# Fitting a nanobody to MMAR_1812

How does a binder grip a surface that mixes greasy side chains, exposed backbone and scattered charges? It has to cover the nonpolar parts closely without stranding polar groups away from water. That is the problem posed by this site on the UPF0102 protein MMAR_1812, from Actinomycetes.

Target sequence: MKTLTRMQLGALGEQLAVEHLSGQGLQILTRNWRCRYGELDVIACEAATRTVVFVEVKTRTGDGYGGLAQAVTEGKVRRLRRLAGLWLAGQDRGWAAVRLDVIGVRIGRSANPEITHLMGVG

Starting nanobody sequence: ELQLVESGGGLVQAGGSLTVSCAASGRTSSILLMGWSRQAPGKERELVAVIFDSGVYYYADTVKGRFTISRDNAKNTLYLQMNSLKPEDTAMYYCAAVLRGDLNPSYWGQGTQVTVSG

Every structure and every effect on binding here is computed from a model of the interface, not measured. Residues are numbered sequentially along each chain, without an antibody numbering scheme.

In the starting model, the binder's L33, L47, V50, A96, V98 and W108 surround Y65, a tyrosine in a target loop. The binder's CDR2 meets the target between I115 and V121, while its framework residues E44 and R45 form salt bridges with target R106 and D63. Each round mutates the running best, which is at first the starting nanobody, so a mutated residue is always the binder's.

## Round 1: V98H

V98, in CDR3, rests against the target's Y65 and A69. Does V98H hurt or help binding?

It is predicted to hurt badly. The variant has no reliable placement on the target, so its contacts cannot be trusted. Histidine is larger and more polar than valine and may not fit among these particular neighbours.

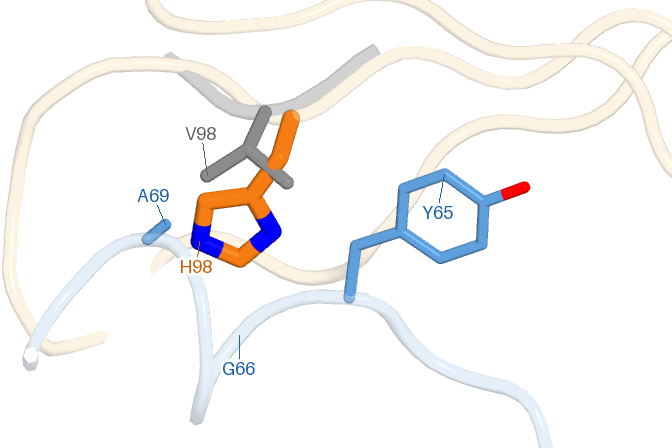
V98H beside target Y65, G66 and A69, with the old side chain in gray, the new one in orange and the target's residues in blue. Throughout, dashed lines are the polar contacts of just the one model drawn; the text goes by what most predictions agree on, which may be fewer bonds.

## Round 2: S106I

S106, in CDR3, hydrogen-bonds to the backbone of target Y65. Would S106I be preferred over the running best?

No, the running best is predicted to bind far better, and the variant's position is uncertain. Isoleucine probably puts branched hydrocarbon where the target's backbone needs a polar partner.

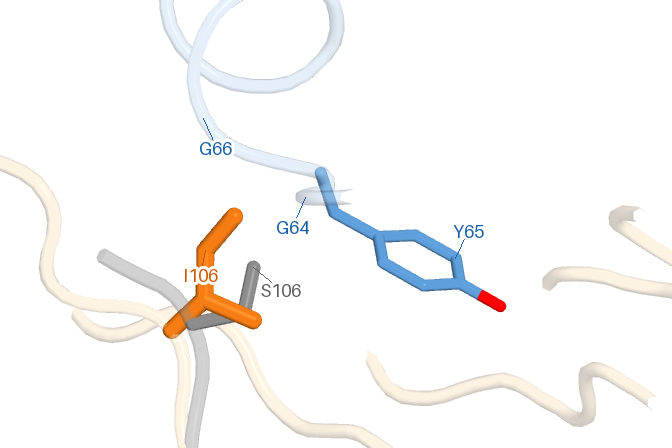
S106I laid onto the earlier pose, with target G64, Y65 and G66.

## Round 3: Y58L, A96M, S106E

Y58, in CDR2, hydrogen-bonds to the backbone of target I115 and lies along T116, H117 and L118. In CDR3, A96 touches target Y65 and S106 bonds to its backbone. Would Y58L, A96M and S106E together bind more tightly or more loosely?

Much more loosely, the prediction says, with no dependable pose. Leucine may cover the target strand poorly, or methionine may crowd Y65, but their effects cannot be separated.

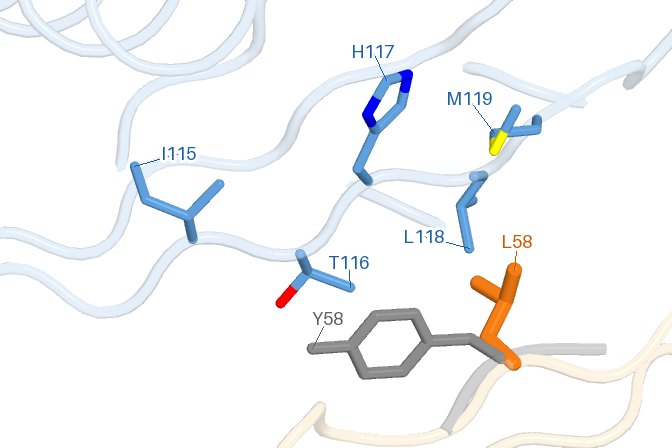
Y58L laid onto the earlier pose, with target I115 through M119.

## Round 4: S106N

S106N puts an amide in place of the hydroxyl that meets the backbone of target Y65. What is the call: keep, cut or indifferent?

Cut; predicted binding worsens, though less than with isoleucine. No clear binding mode emerges. Polarity alone seems insufficient here, perhaps because a hydrogen bond also needs a suitable reach and angle.

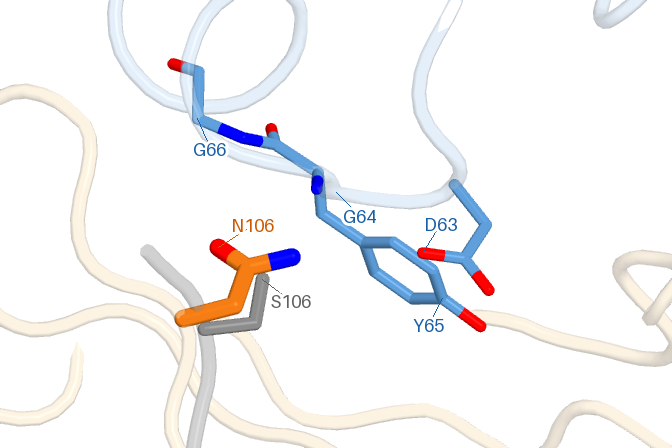
S106N beside target D63, G64, Y65 and G66.

## Round 5: Y58A, V98S, S106R

Y58 covers the target strand from I115 to L118, V98 touches target Y65 and A69, and S106 bonds to the Y65 backbone. Do Y58A, V98S and S106R make the association less stable?

Yes, it is predicted to be far less stable, and the binder finds no settled position. Removing nonpolar surface from two patches is a plausible cause, though the bulky arginine could contribute.

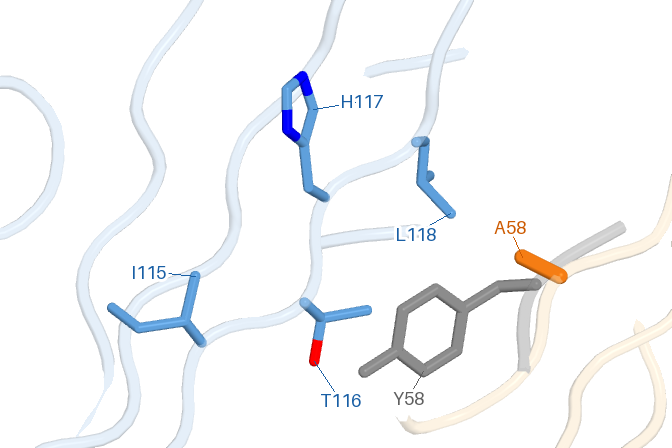
Y58A laid onto the earlier pose, with target I115 through L118.

## Round 6: L33I

L33, in CDR1, sits against target Y65 and A69. Is the effect of L33I on affinity enhancing, neutral or detrimental?

Strongly detrimental in the prediction, which leaves the new contacts unresolved. Isoleucine matches leucine in size and greasiness but branches closer to the backbone, so shape is the likely problem.

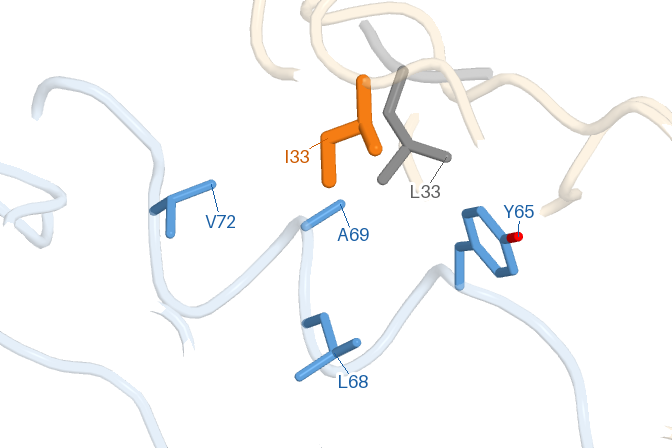
L33I beside target Y65, L68, A69 and V72.

## Round 7: V98R, D102E, S106Q

Within CDR3, V98 touches target Y65 and A69, S106 bonds to the Y65 backbone, and D102 has no lasting target contact. Do V98R, D102E and S106Q hurt or help?

They hurt predicted binding severely, and no trustworthy complex results. Arginine's charge in a nonpolar spot is a reasonable suspect, although it is not tested alone.

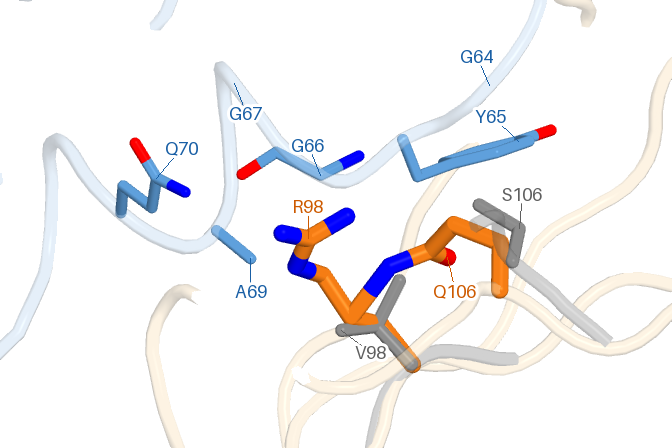
V98R and S106Q laid onto the earlier pose, with target G64 through G67, A69 and Q70.

## Round 8: L33E, V50M, A96K

L33, A96 and CDR2's V50 all press on target Y65, and L33 also reaches A69. Would a variant with L33E, V50M and A96K be preferred over the running best?

No, the running best is expected to bind far better. The variant cannot be placed with confidence. Burying two new charges around an aromatic ring would probably be costly, since both must shed water.

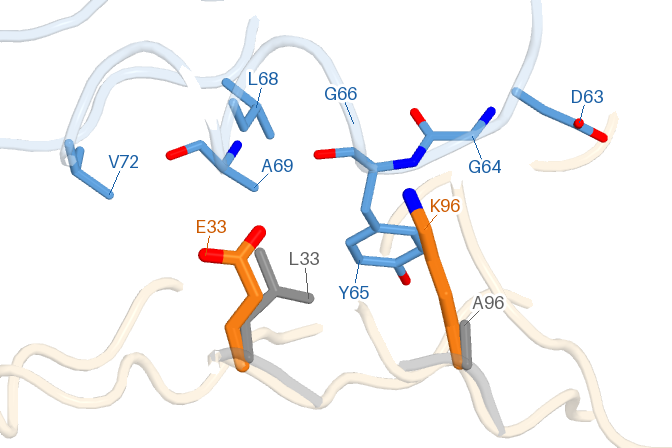
L33E and A96K laid onto the earlier pose, with target D63 through G66, L68, A69 and V72.

## Round 9: S106E

S106E now comes alone, replacing the serine that bonds to the backbone of target Y65. Does this variant bind more tightly or more loosely?

Neither; it is predicted to bind about as well, and serine stays. Glutamate keeps a hydrogen bond to that backbone and leans on target G64 and Y65. However, binder W36 loses its backbone bond to Y65, and binder Y58 loses touch with target H117, so gains and losses may cancel. This also suggests that S106E alone does not explain round 3.

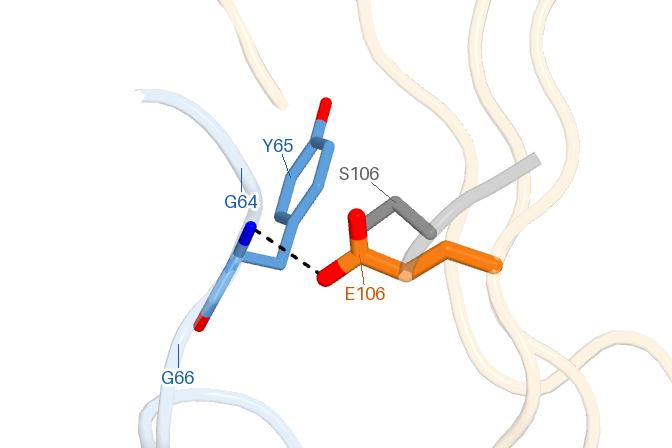
S106E beside target G64, Y65 and G66.

## Round 10: L33R

L33R exchanges the leucine lying against target Y65 and A69 for arginine. Keep, cut or indifferent?

Cut; computed binding falls sharply, and the pose is left in doubt. A long, charged side chain probably suits this nonpolar patch poorly, though round 6 shows that being nonpolar is not enough.

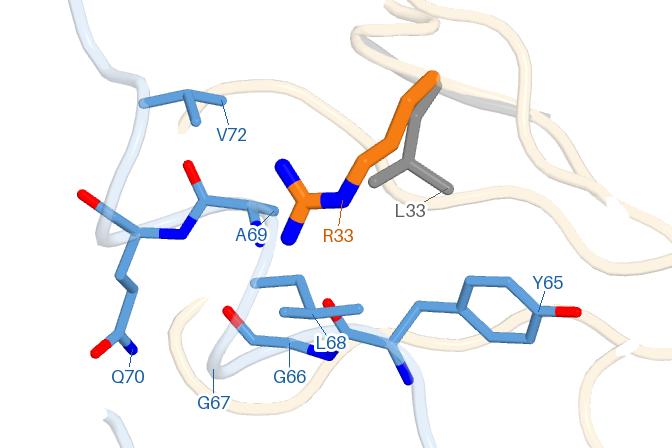
L33R laid onto the earlier pose, with target Y65 through Q70 and V72.

## Round 11: V56A

V56, in CDR2, touches V121 in a target loop. Does V56A make the association less stable?

Yes, the modelled association is far less stable, with no well-defined arrangement. Alanine has two fewer carbons and may fall short of the target's valine, which suggests that this small hydrophobic contact matters.

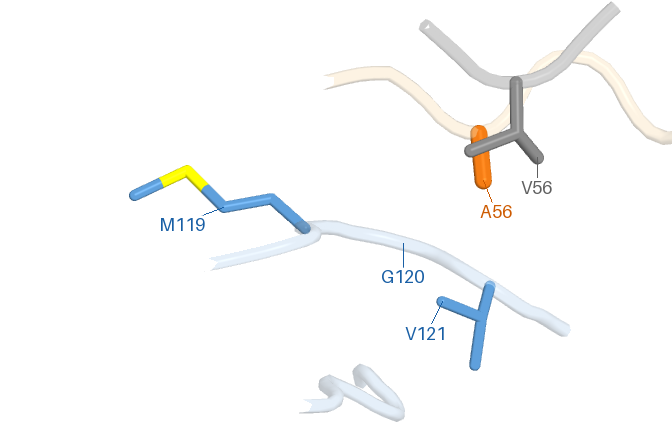
V56A beside target M119, G120 and V121.

## Round 12: Y58F, V98R, S106Q

Y58 bonds to the backbone of target I115 and covers the next three residues, while V98 and S106 both meet target Y65. Are Y58F, V98R and S106Q together enhancing, neutral or detrimental?

Strongly detrimental to predicted affinity, and no contacts can be read reliably. V98R and S106Q also appear in round 7, which casts suspicion on that pair without singling out either.

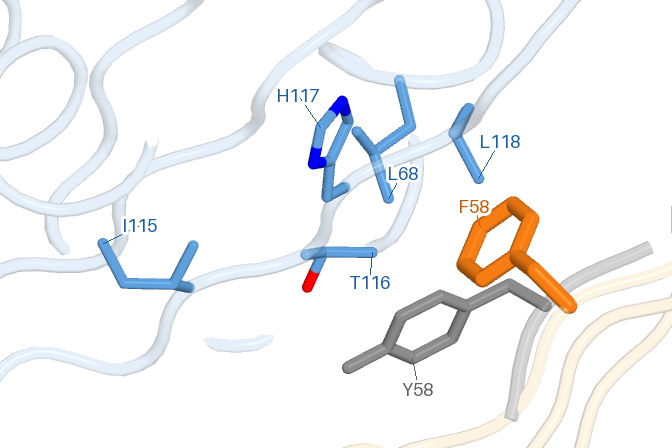
Y58F laid onto the earlier pose, with target L68 and I115 through L118.

## Round 13: V56G, P105T, S106D

V56 touches target V121 and S106 bonds to the backbone of target Y65, while P105 in CDR3 has no consistent target partner. Do V56G, P105T and S106D hurt or help?

They hurt predicted binding, and the placement is unreliable. Glycine removes a packing side chain, and losing proline may loosen CDR3. The contacts do not explain why the drop is smaller than with V56A alone.

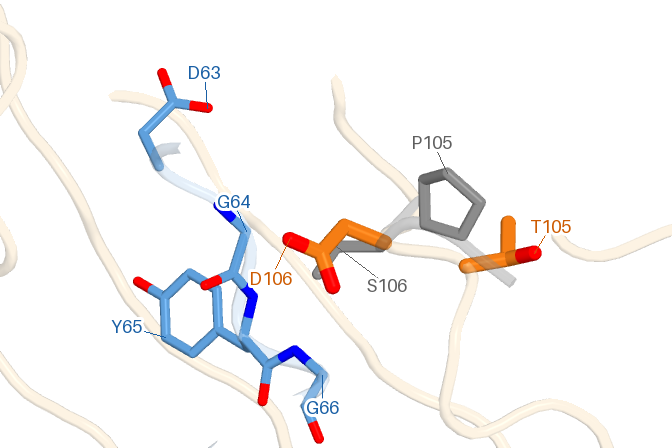
S106D and P105T laid onto the earlier pose, with target D63 through G66.

## Round 14: Y58F

Y58F alone removes the hydroxyl from the tyrosine that bonds to the backbone of target I115 and lies along T116, H117 and L118. Would this variant be preferred over the running best?

Yes, it is predicted to bind better and becomes the running best. Phenylalanine gives up the hydrogen bond and settles against target I115 and T116, while binder V56 gains contact with target L118. The hydroxyl may not have repaid the cost of its burial, or may have held the ring in a less favorable position.

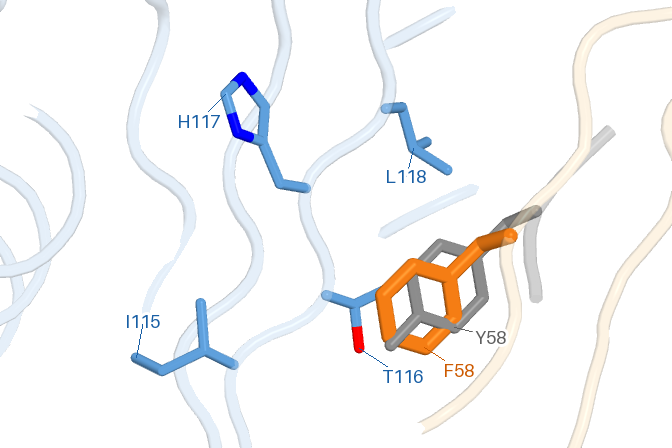
Y58F beside target I115, T116, H117 and L118.

## Round 15: V56T, F58L, V98L

With Y58F carried forward, V56 touches target L118 and V121, F58 touches target I115 and T116, and V98 touches target Y65 and A69. Would V56T, F58L and V98L bind more tightly or more loosely?

Much more loosely in the prediction, with no convincing pose. These mutations look mild, but added polarity, a lost flat ring and altered branching could each disturb a close fit.

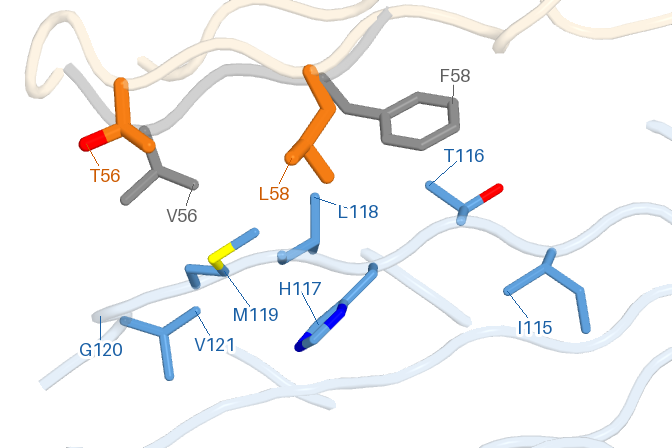
F58L and V56T laid onto the earlier pose, with target I115 through V121.

## Round 16: L33I, V50W, A96V

L33, V50 and A96 line the space around target Y65. What is the call on L33I, V50W and A96V: keep, cut or indifferent?

Cut; expected binding is far worse, and the binder's position is unresolved. L33I is already unfavorable alone, and the two larger side chains may leave too little room for the tyrosine.

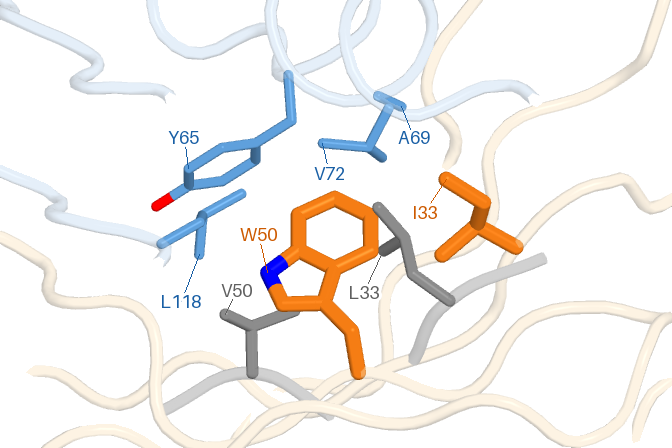
L33I and V50W beside target Y65, A69, V72 and L118.

## Round 17: D53N, L99R, D102E

D53 in CDR2 and L99 and D102 in CDR3 make no steady contact with the target. Do D53N, L99R and D102E make the association less stable?

Yes, it is computed to be far less stable, without a dependable pose. Direct contacts do not explain this. A change in loop shape or overall charge is possible.

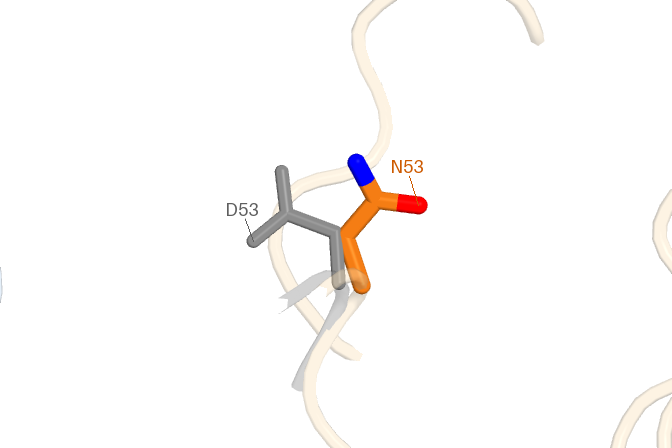
D53N laid onto the earlier pose, with no target residue close enough to be drawn.

## Round 18: L33A, V56L, V98H

L33 and V98 both lie against target Y65 and A69, and V56 touches target L118 and V121. Are L33A, V56L and V98H together enhancing, neutral or detrimental?

Strongly enhancing for predicted affinity, and all three join the running best. H98 lies along target G64, Y65 and G66 and hydrogen-bonds to the backbone of the latter two. A33 only grazes target Y65 and A69, while L56 spans target V72 and V121.

Elsewhere, binder G35 gains a backbone bond to target Y65, and binder L32 and L47 reach target T73 and T116, respectively. Binder W36 and S37 lose their bonds to Y65, and binder N104 loses one to target Q70.

V98H alone fares badly in round 1, so its surroundings seem decisive. Shrinking L33 may make room for the histidine, but V56L and the inherited Y58F also differ, and no single mutation can take the credit.

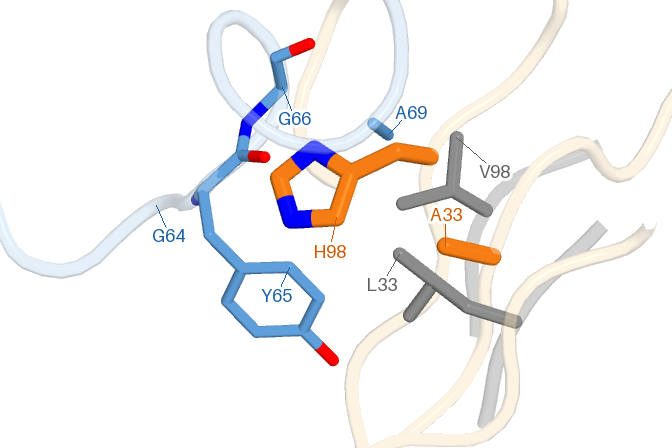
V98H and L33A beside target G64, Y65, G66 and A69.

## What does this target want from a binder?

The best design overall carries L33A, V56L, Y58F and V98H, and is predicted to bind far better than the start.

Its sequence: ELQLVESGGGLVQAGGSLTVSCAASGRTSSILAMGWSRQAPGKERELVAVIFDSGLYFYADTVKGRFTISRDNAKNTLYLQMNSLKPEDTAMYYCAAHLRGDLNPSYWGQGTQVTVSG

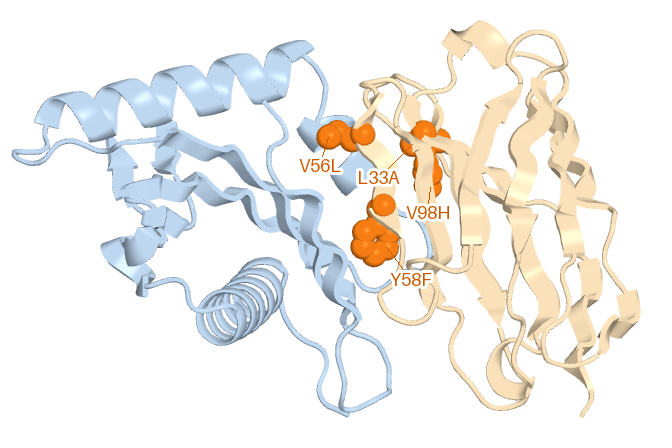
The whole final complex, with the target in pale blue, the binder in pale orange and the side chains that differ from the start as orange spheres.

The predictions favor a close but uncrowded fit around target Y65. Binder L47, V50 and A96 supply nonpolar walls, and histidine at 98, accompanied by a small alanine at 33, bonds to the target loop's backbone. Serine or glutamate serves at binder position 106 in the starting design.

On the neighbouring target surface formed by V72, T116, L118 and V121, they favor a hydrophobic CDR2, with phenylalanines at 52 and 58 and an aliphatic side chain such as leucine at 56. Binder E44 keeps its salt bridge to target R106, although no round tests its value.

The predictions disfavor isoleucine or arginine at 33, alanine at 56, isoleucine or asparagine at 106, and histidine at 98 introduced alone. Combinations that put charge at 33, 96 or 98, or extra bulk at 50 and 96, also fare poorly. Above all, they favor choosing the residues around target Y65 as a set, since a side chain that clashes with one group of neighbours may suit another.